# Substitutions in a minibinder against a Ruminococcus helix-turn-helix protein

The target is a helix-turn-helix domain-containing protein from Ruminococcus.

Target sequence: MIGDKIKERREELGLTQGDLEKLTGIGNRMISNFETNKSKPNDETIMILTKALQCDANYLFGYKPGQTLKAVSQSTKAFSSNKIRVLENIQSVLNTLSDDELLNLYDYVSFLAWKRENGSKKPK

Starting binder sequence: NKEELREAIEVLGGFVPRLIRNIRRLIKALRKAKGKGDPKEAERIRRRIRFYLGQLIIALFEYFEALEELEQ

Predicted starting complex, target first:
């Protein structure tokens, strides 16, 4: 559950819920609700949380209920020392792009994801 | 070691489609905000698109790397 990952990462960084409130502007009660899975953060809130918690969205989602943290951890460990720097560099480039350039890049990236997963078959 | 790679591939393979769906939703929202002439909302949506596209790029790189390692 995403709330468990938020709490785990916050505690790894030595932050209180009040500290996270100061970093994010998200109310302490809202943070508590997220961490106890009483509510789910929306995509904008996830963006804010990943910045404050110095992680990526992959980490917070802990993708799929019941998936192993080991599998996710092995993936992120491959880039853990440089991953935040790489993400910052990617964001810097993306921040310079026009709407049309962003959409074209998204189309290309999503096509690569489809091609790799489907190999010999293309959707229409 | 191969079992761990297969688990990583399964995790990333589910995460990547989720990111794509979210970005697609945000693109529709951006078009709507631009059509309404709401530049503050459009910029707010652009920031989210940029963020999630960056997440998709790194997740996809990790996914491809895991697939290549499994094939070797």
């Amino acid at each position: 559950m995403i709330g468990d990952k938020i709490k785990e990462r916050r505690e790894e960084l030595g932050l209180t819920q009040g500290d996270l409130e100061k970093l994010t502007g998200i109310g302490n009660r809202m943070i508590s609700n997220f961490e106890t899975n009483k509510s789910k953060p929306n995509d904008e809130t996830i963006m804010i949380l990943t910045k404050a918690l110095q992680c990526d969205a992959n980490y917070l989602f802990g993708y799929k209920p019941g998936q192993t943290l080991k599998a996710v951890s092995q993936s992120t460990k491959a880039f853990s020392s440089n991953k935040i720097r790489v993400l910052e560099n990617i964001q810097s480039v993306l921040n310079t792009l026009s709407d049309d350039e962003l959409l074209n890049l998204y189309d290309y990236v999503s096509f690569l994801a489809w091609k790799r997963e489907n190999g010999s078959k293309k959707p229409k | 070691n191969k079992e761990e790679l297969r688990e990583a591939i399964e995790v990333l393979g589910g995460f990547v489609p989720r990111l794509i769906r979210n970005i697609r939703r945000l693109i529709k929202a951006l078009r709507k905000a631009k059509g309404k002439g709401d530049p503050k909302e459009a910029e707010r949506i652009r920031r989210r698109i940029r963020f999630y596209l960056g997440q998709l790029i790194i997740a996809l790189f990790e996914y491809f790397e895991a697939l290549e390692e499994l094939e070797q």

All complexes are modelled, and the binding outcomes drawn from them are predictions, not measurements.

## Phe15Leu + Arg50Ile + Ile58Glu + Tyr63Ile

In the starting binder, the first parent, Phe15 contacts target Ala57, Asn58 and Phe61, and Arg50 hydrogen-bonds to target Gln91 and Leu94. Ile58 rests against target Lys83 and Leu87, while Tyr63 grazes target Arg116 and Glu117.

The mutant ranks far lower and is discarded. It cannot be placed reliably on the target. A carboxylate beside target Leu87 may be costly, but no substitution is isolated.

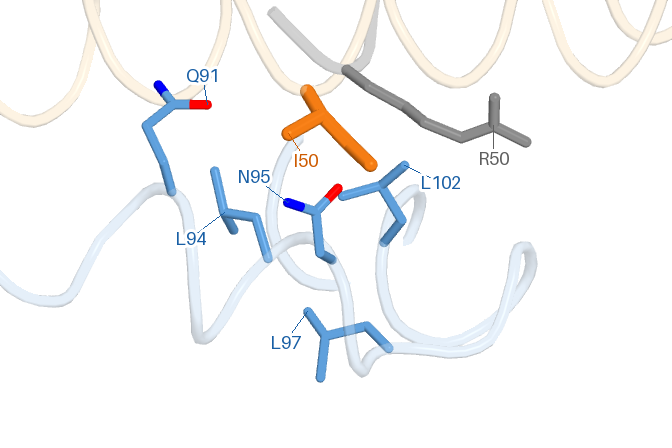
Arg50Ile (old side chain gray, new orange) with target residues in blue, including Gln91, Leu94 and Leu102. Throughout, dashed lines are the polar contacts of just the one model drawn; a bond that most other predictions lack is treated as absent in the text.

## Ile58Met

Ile58, on the binder's second helix, contacts target Lys83 and Leu87. Methionine is predicted to boost binding, and the mutant becomes the parent. Met58 keeps both contacts and adds target Val86, probably because its longer, flexible chain reaches further along that helix. Binder Arg18 also gains a hydrogen bond to the backbone of target Phe61.

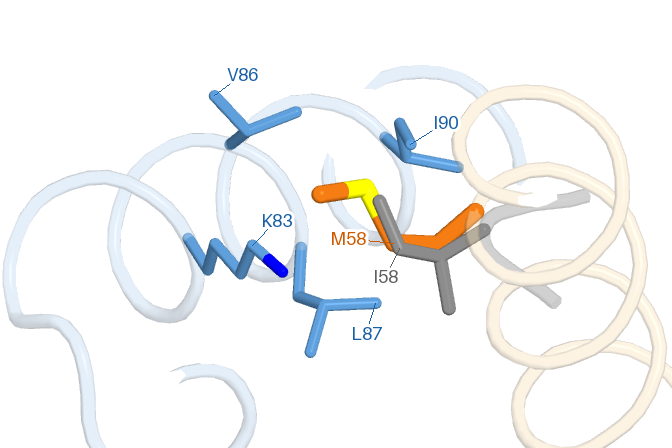
Ile58Met with target Lys83, Val86, Leu87 and Ile90.

## Pro17Arg

Pro17, in the binder's first helix, has no stable target contact. The mutant ranks about level with the parent, which is retained. Arg17 forms a salt bridge with target Glu117, a gain perhaps offset by hydrogen bonds lost from binder Arg18 and Arg24.

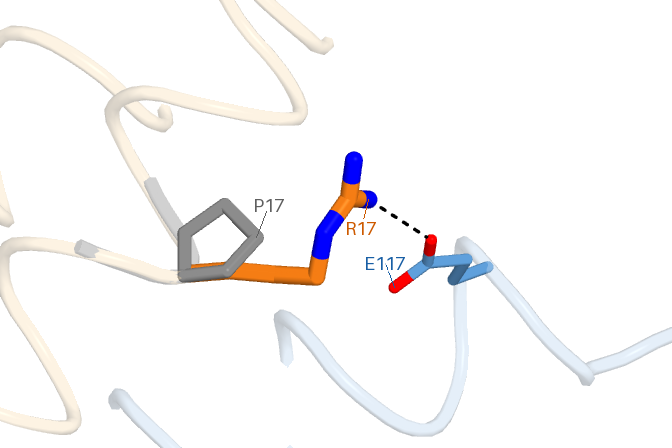
Pro17Arg with target Glu117.

## Tyr63Asp

Binder Tyr63 only brushes target Arg116. With aspartate here, the design ranks worse and is dropped. Asp63 makes a salt bridge to that arginine, but the binder shifts and its Arg25 loses one to target Asp43. This and other losses may outweigh the new pairing.

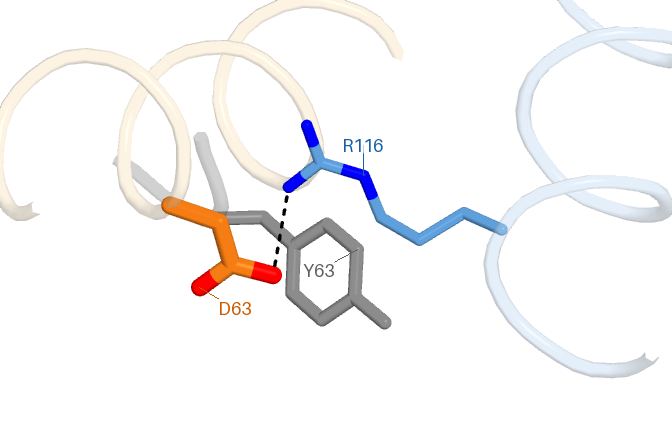
Tyr63Asp with target Arg116, the old binder superposed on the new pose.

## Asn22Gln + Ile23Leu + Phe51Leu + Glu62Asp

Binder Asn22 grazes target Asp43, Ile23 contacts target Tyr106, Phe51 lies against target Met47, Thr50 and Ala57, and Glu62 forms a salt bridge with target Lys83.

Binding is predicted to be much weaker, so the parent stays. No dependable complex emerges. The shorter Asp62 might fall short of the lysine, although any of the substitutions could be responsible.

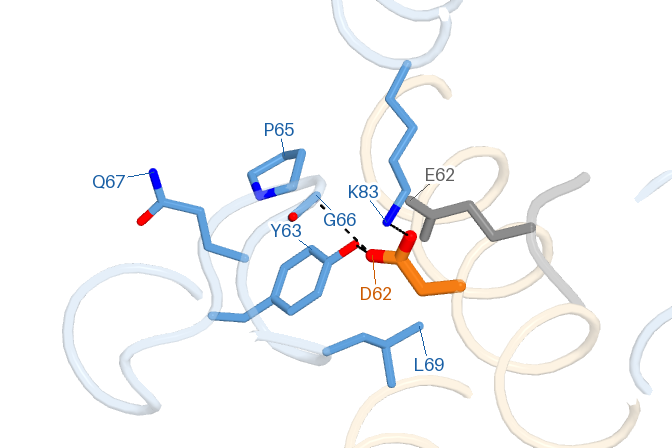
Glu62Asp with target residues including Gln67, Leu69 and Lys83.

## Leu56Lys + Ile57Gly

Midway along the binder's second helix, Leu56 contacts target Tyr106 and Val109, and Ile57 meets target Ile90 and Val109. The mutant is far inferior by the score and is rejected. Its placement is uncertain, but lysine would bring charge into a hydrophobic patch, while glycine removes packing and tends to destabilize helices.

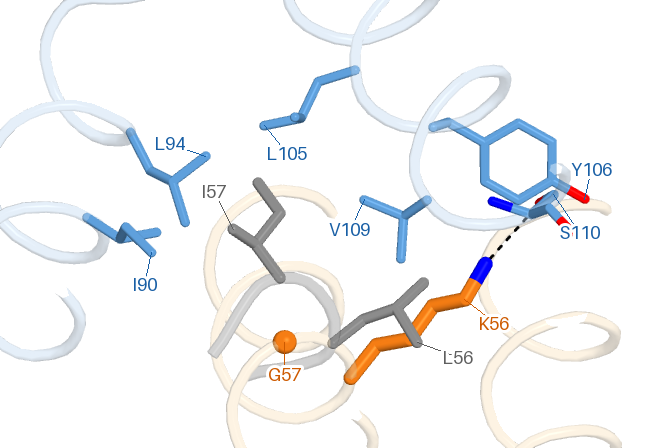
Leu56Lys + Ile57Gly with target residues including Ile90, Tyr106 and Val109.

## Glu10Asp + Ile27Leu + Arg46Glu + Arg50Leu

Binder Glu10 skims target Gln67, and Ile27 contacts target Leu103 and Tyr106. Arg46 pairs with target Asp99, and Arg50 hydrogen-bonds to target Gln91 and Leu94.

The combination ranks far below the parent, which stands. No trustworthy binding mode is available to explain this. Plausibly, Glu46 repels target Asp99, and Leu50 cannot replace arginine's side-chain hydrogen bonding.

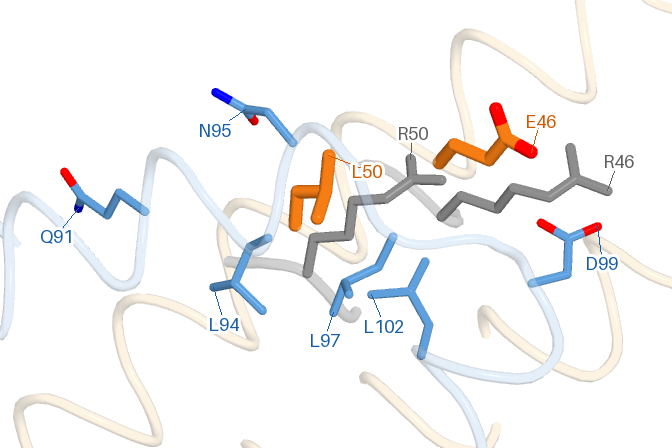
Arg46Glu + Arg50Leu with target residues including Gln91, Leu94 and Asp99.

## Pro17Arg + Ile23Thr + Ala59Thr + Tyr63Asp

Binder Pro17 and Ala59 lack stable target contacts, Ile23 leans on target Tyr106, and Tyr63 lightly touches target Arg116. This mutant ranks higher and becomes the parent.

Arg17 and Asp63 form salt bridges with target Glu117 and Arg116, respectively. Thr59 hydrogen-bonds to target Asn58, and Thr23 keeps the tyrosine contact. Neither Pro17Arg nor Tyr63Asp helps alone, so the gain presumably depends on one or both threonines, or on the combination.

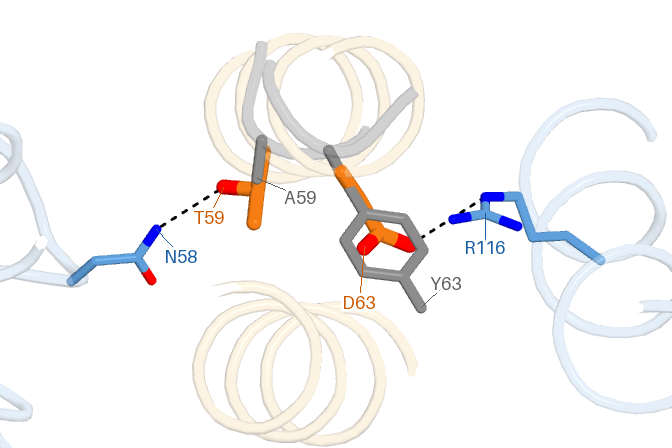
Ala59Thr + Tyr63Asp with target Asn58 and Arg116.

## Ala8Glu + Phe51Ile

Binder Ala8 grazes target Leu69 and Val72, while Phe51 contacts target Met47, Thr50 and Ala57. The mutant is predicted to bind more tightly and is carried forward.

The pose changes. Ile51 now meets target Leu13 and Leu15, binder Arg48 and Tyr52 engage target Asp19, and binder Phe15 and Arg18 leave target Phe61. Since Glu8 has no stable partner, the aliphatic packing of Ile51 is the likelier cause, though it is not tested alone.

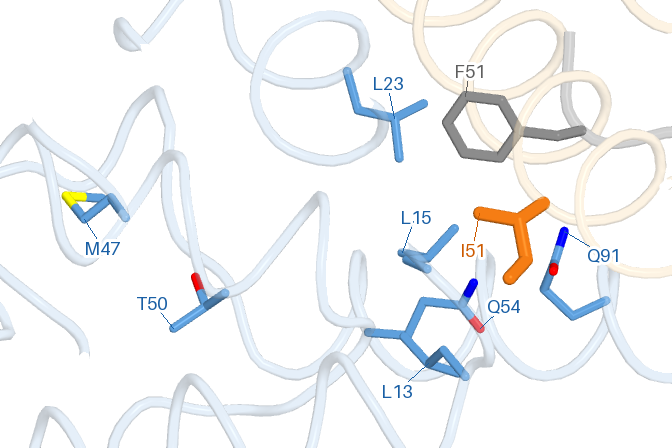
Phe51Ile with target residues including Leu13, Leu15, Met47 and Thr50.

## Gln55Val

Binder Gln55 contacts target Leu23 and hydrogen-bonds to the backbone of target Lys51. Predicted binding is essentially unchanged, and the parent is kept. Val55 rests against target Lys51 and Gln54, while binder Asn22 gains a hydrogen bond to the backbone of target Lys22, possibly compensating for the one lost.

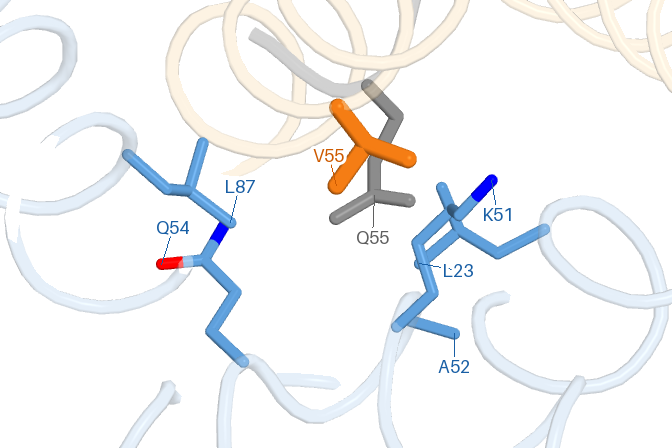
Gln55Val with target residues including Leu23, Lys51 and Gln54.

## Thr23Arg

Binder Thr23 sits against target Tyr106. Arginine is predicted to diminish binding sharply and is not adopted. Arg23 keeps that contact and adds a salt bridge to target Asp107, but binder Ile20 and Ile27 lose their hold on the tyrosine. The long side chain probably disturbs its neighbours' packing.

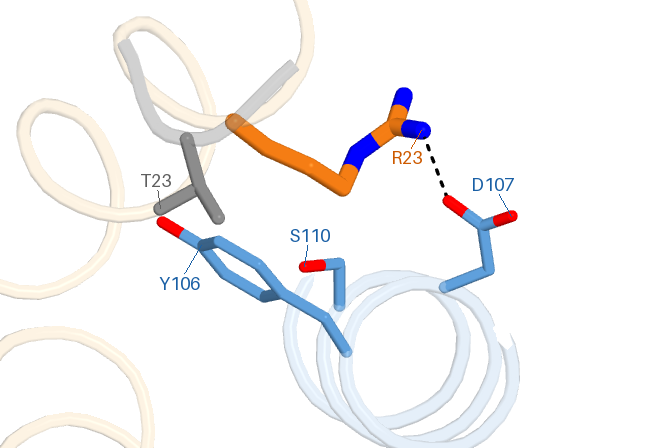
Thr23Arg with target Tyr106, Asp107 and Ser110.

## Ile51Asp

Binder Ile51 contacts target Leu13 and Leu15. The mutant ranks far worse, leaving the parent in place. Asp51 merely brushes target Gln91, the binder moves, and its Arg48 and Tyr52 lose their bonds to target Asp19. A carboxylate seems ill-suited to a leucine patch with an acidic neighbour.

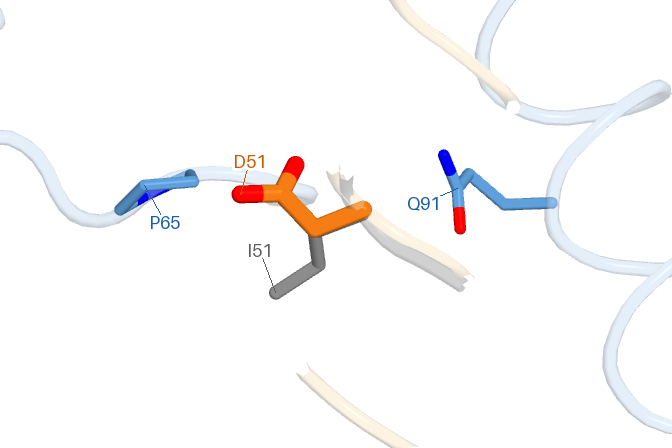
Ile51Asp with target Pro65 and Gln91, the old binder superposed on the new pose.

## Glu8Leu + Tyr52Val

Binder Glu8 has no stable partner, whereas Tyr52 hydrogen-bonds to target Asp19 and also covers target Lys22 and Leu23. By the score, the mutant is greatly inferior, and it is set aside. Leu8 reaches target Met47, but Val52 retains only target Leu23. Losing the ring's broad contact is a likely cost, though Leu8 may contribute.

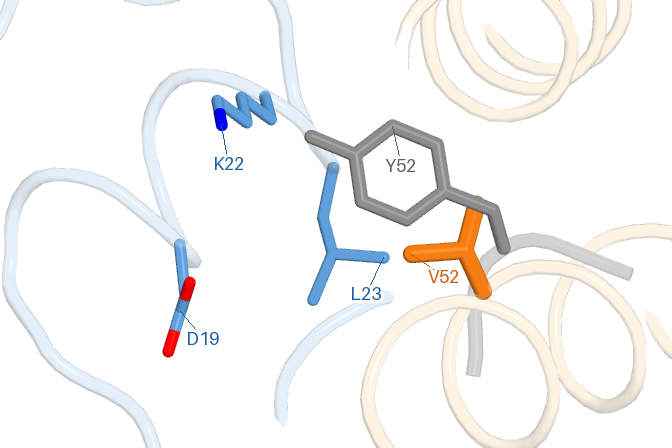
Tyr52Val with target Asp19, Lys22 and Leu23.

## Val16Ile + Ile20Val + Arg48Val + Tyr52Phe

Binder Val16 grazes target Ala113, and Ile20 contacts target Tyr106. Arg48 and Tyr52 engage target Asp19 through a salt bridge and a hydrogen bond, respectively. The mutant ranks better and replaces the parent.

Phe52 still covers target Asp19, Lys22 and Leu23, suggesting that the ring matters more than the hydroxyl. Val48 trades the salt bridge for contact with target Leu15. Val20 keeps its backbone hydrogen bond to target Tyr106 and touches target Ser110, while Ile16 remains peripheral. The individual effects cannot be separated.

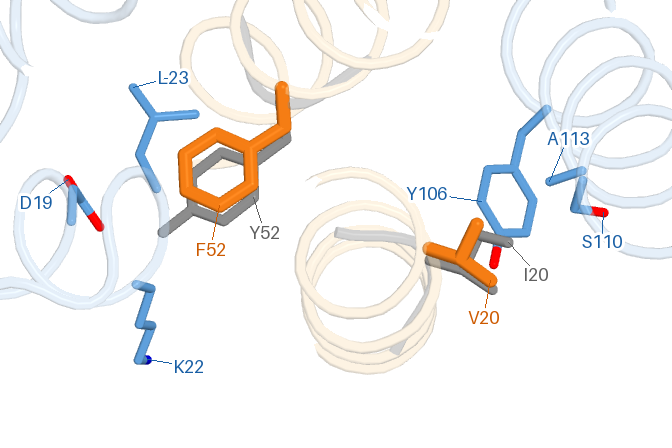
Ile20Val + Tyr52Phe with target residues including Asp19, Lys22, Leu23, Tyr106 and Ser110.

## Glu4Gln

Glu4, near the binder's N-terminus, makes no lasting target contact. The ranking hardly moves, and the parent is retained. Gln4 is equally unengaged, so this charge appears to matter little.

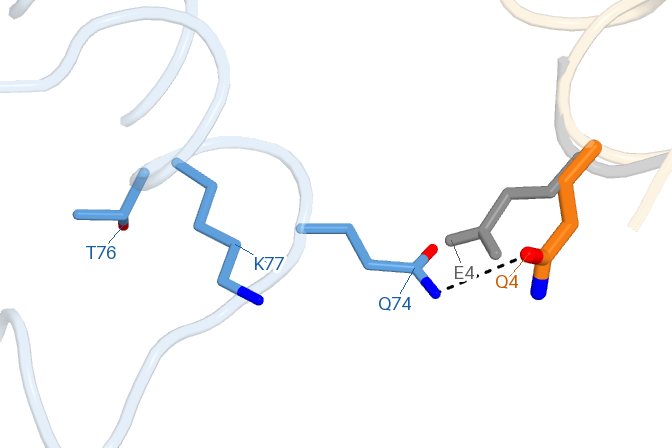
Glu4Gln with target Gln74, Thr76 and Lys77.

## Thr23Ile + Arg31Leu + Gln55Ile + Met58Phe

Binder Thr23 contacts target Tyr106, Arg31 skims target Leu103, and Gln55 engages target Leu23 and Lys51. Met58 lies among target Phe79, Lys83, Val86, Leu87 and Ile90.

The mutant is predicted to bind far more weakly and is discarded. Ile23 and Leu31 keep the old contacts, but Ile55 meets only target Gln54, and Phe58 loses target Phe79 and Leu87. A rigid ring may fit this site less well than methionine, although that change is not isolated.

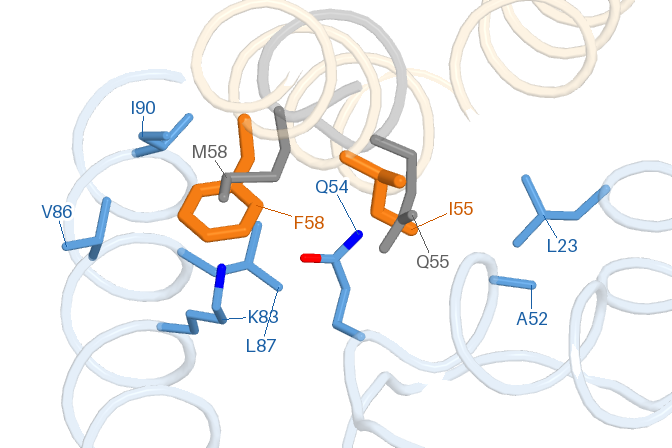
Gln55Ile + Met58Phe with target residues including Gln54, Lys83, Val86 and Ile90.

## Ile9Trp + Ile57Leu

Binder Ile9 just reaches target Arg116, and Ile57 contacts target Ile90 and Val109. The pair ranks lower and is not kept. Trp9 spreads over target Arg116, Lys122 and Pro123, and Leu57 adds target Leu105. However, binder Leu53 loses target Leu94 and Leu105, so disturbed central packing may outweigh gains at the edge.

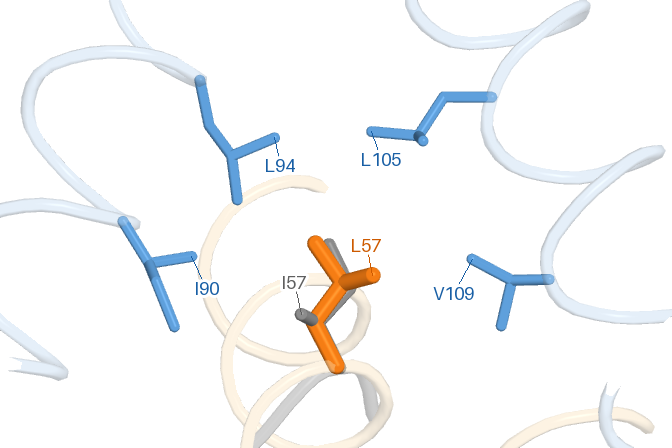
Ile57Leu with target Ile90, Leu94, Leu105 and Val109.

## Final design and what the target favors

The best design ranks far higher than the start and has a confidently predicted interface. It carries Ala8Glu + Val16Ile + Pro17Arg + Ile20Val + Ile23Thr + Arg48Val + Phe51Ile + Tyr52Phe + Ile58Met + Ala59Thr + Tyr63Asp.

Final binder sequence: NKEELREEIEVLGGFIRRLVRNTRRLIKALRKAKGKGDPKEAERIRRVIRIFLGQLIMTLFEDFEALEELEQ

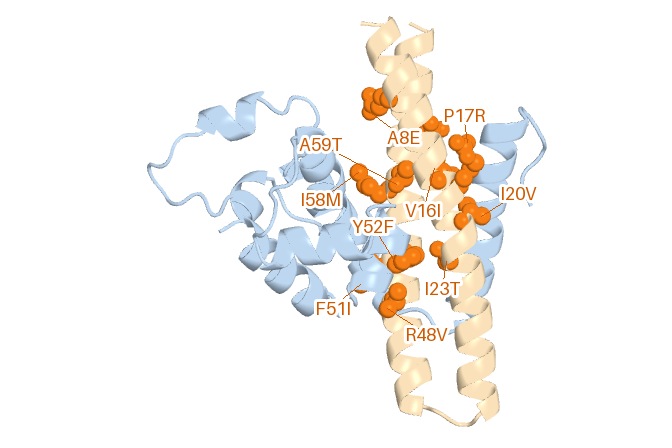
The final complex, with the target pale blue, the binder pale orange and side chains that differ from the start as orange spheres.

The predictions favor a hydrophobic face on the binder's second helix. It offers aliphatic Ile51 to target Leu13 and Leu15, an aromatic ring at position 52 to target Asp19, Lys22 and Leu23, and flexible Met58 to the surface around target Val86 and Leu87. Between these, binder Leu53, Leu56 and Ile57 cover target Ile90, Leu94, Leu105 and Val109. On the first helix, the modestly sized Val20, Thr23 and Ile27 accommodate target Tyr106.

Complementary polar groups border this core. Binder Lys34 and Arg46 pair with target Asp99, Arg17 with target Glu117, Glu62 with target Lys51 and Lys83, and Asp63 with target Arg116, while Arg50 hydrogen-bonds to target Gln91 and Leu94.

Single substitutions argue most clearly against aspartate at binder position 51 and arginine at 23. Combined mutants suggest, less firmly, avoiding charge at 56 or 58, glycine at 57, a small residue at 52, a ring at 58, and loss of Arg46 or Arg50. An added salt bridge is not predicted to help when it comes at the expense of existing contacts.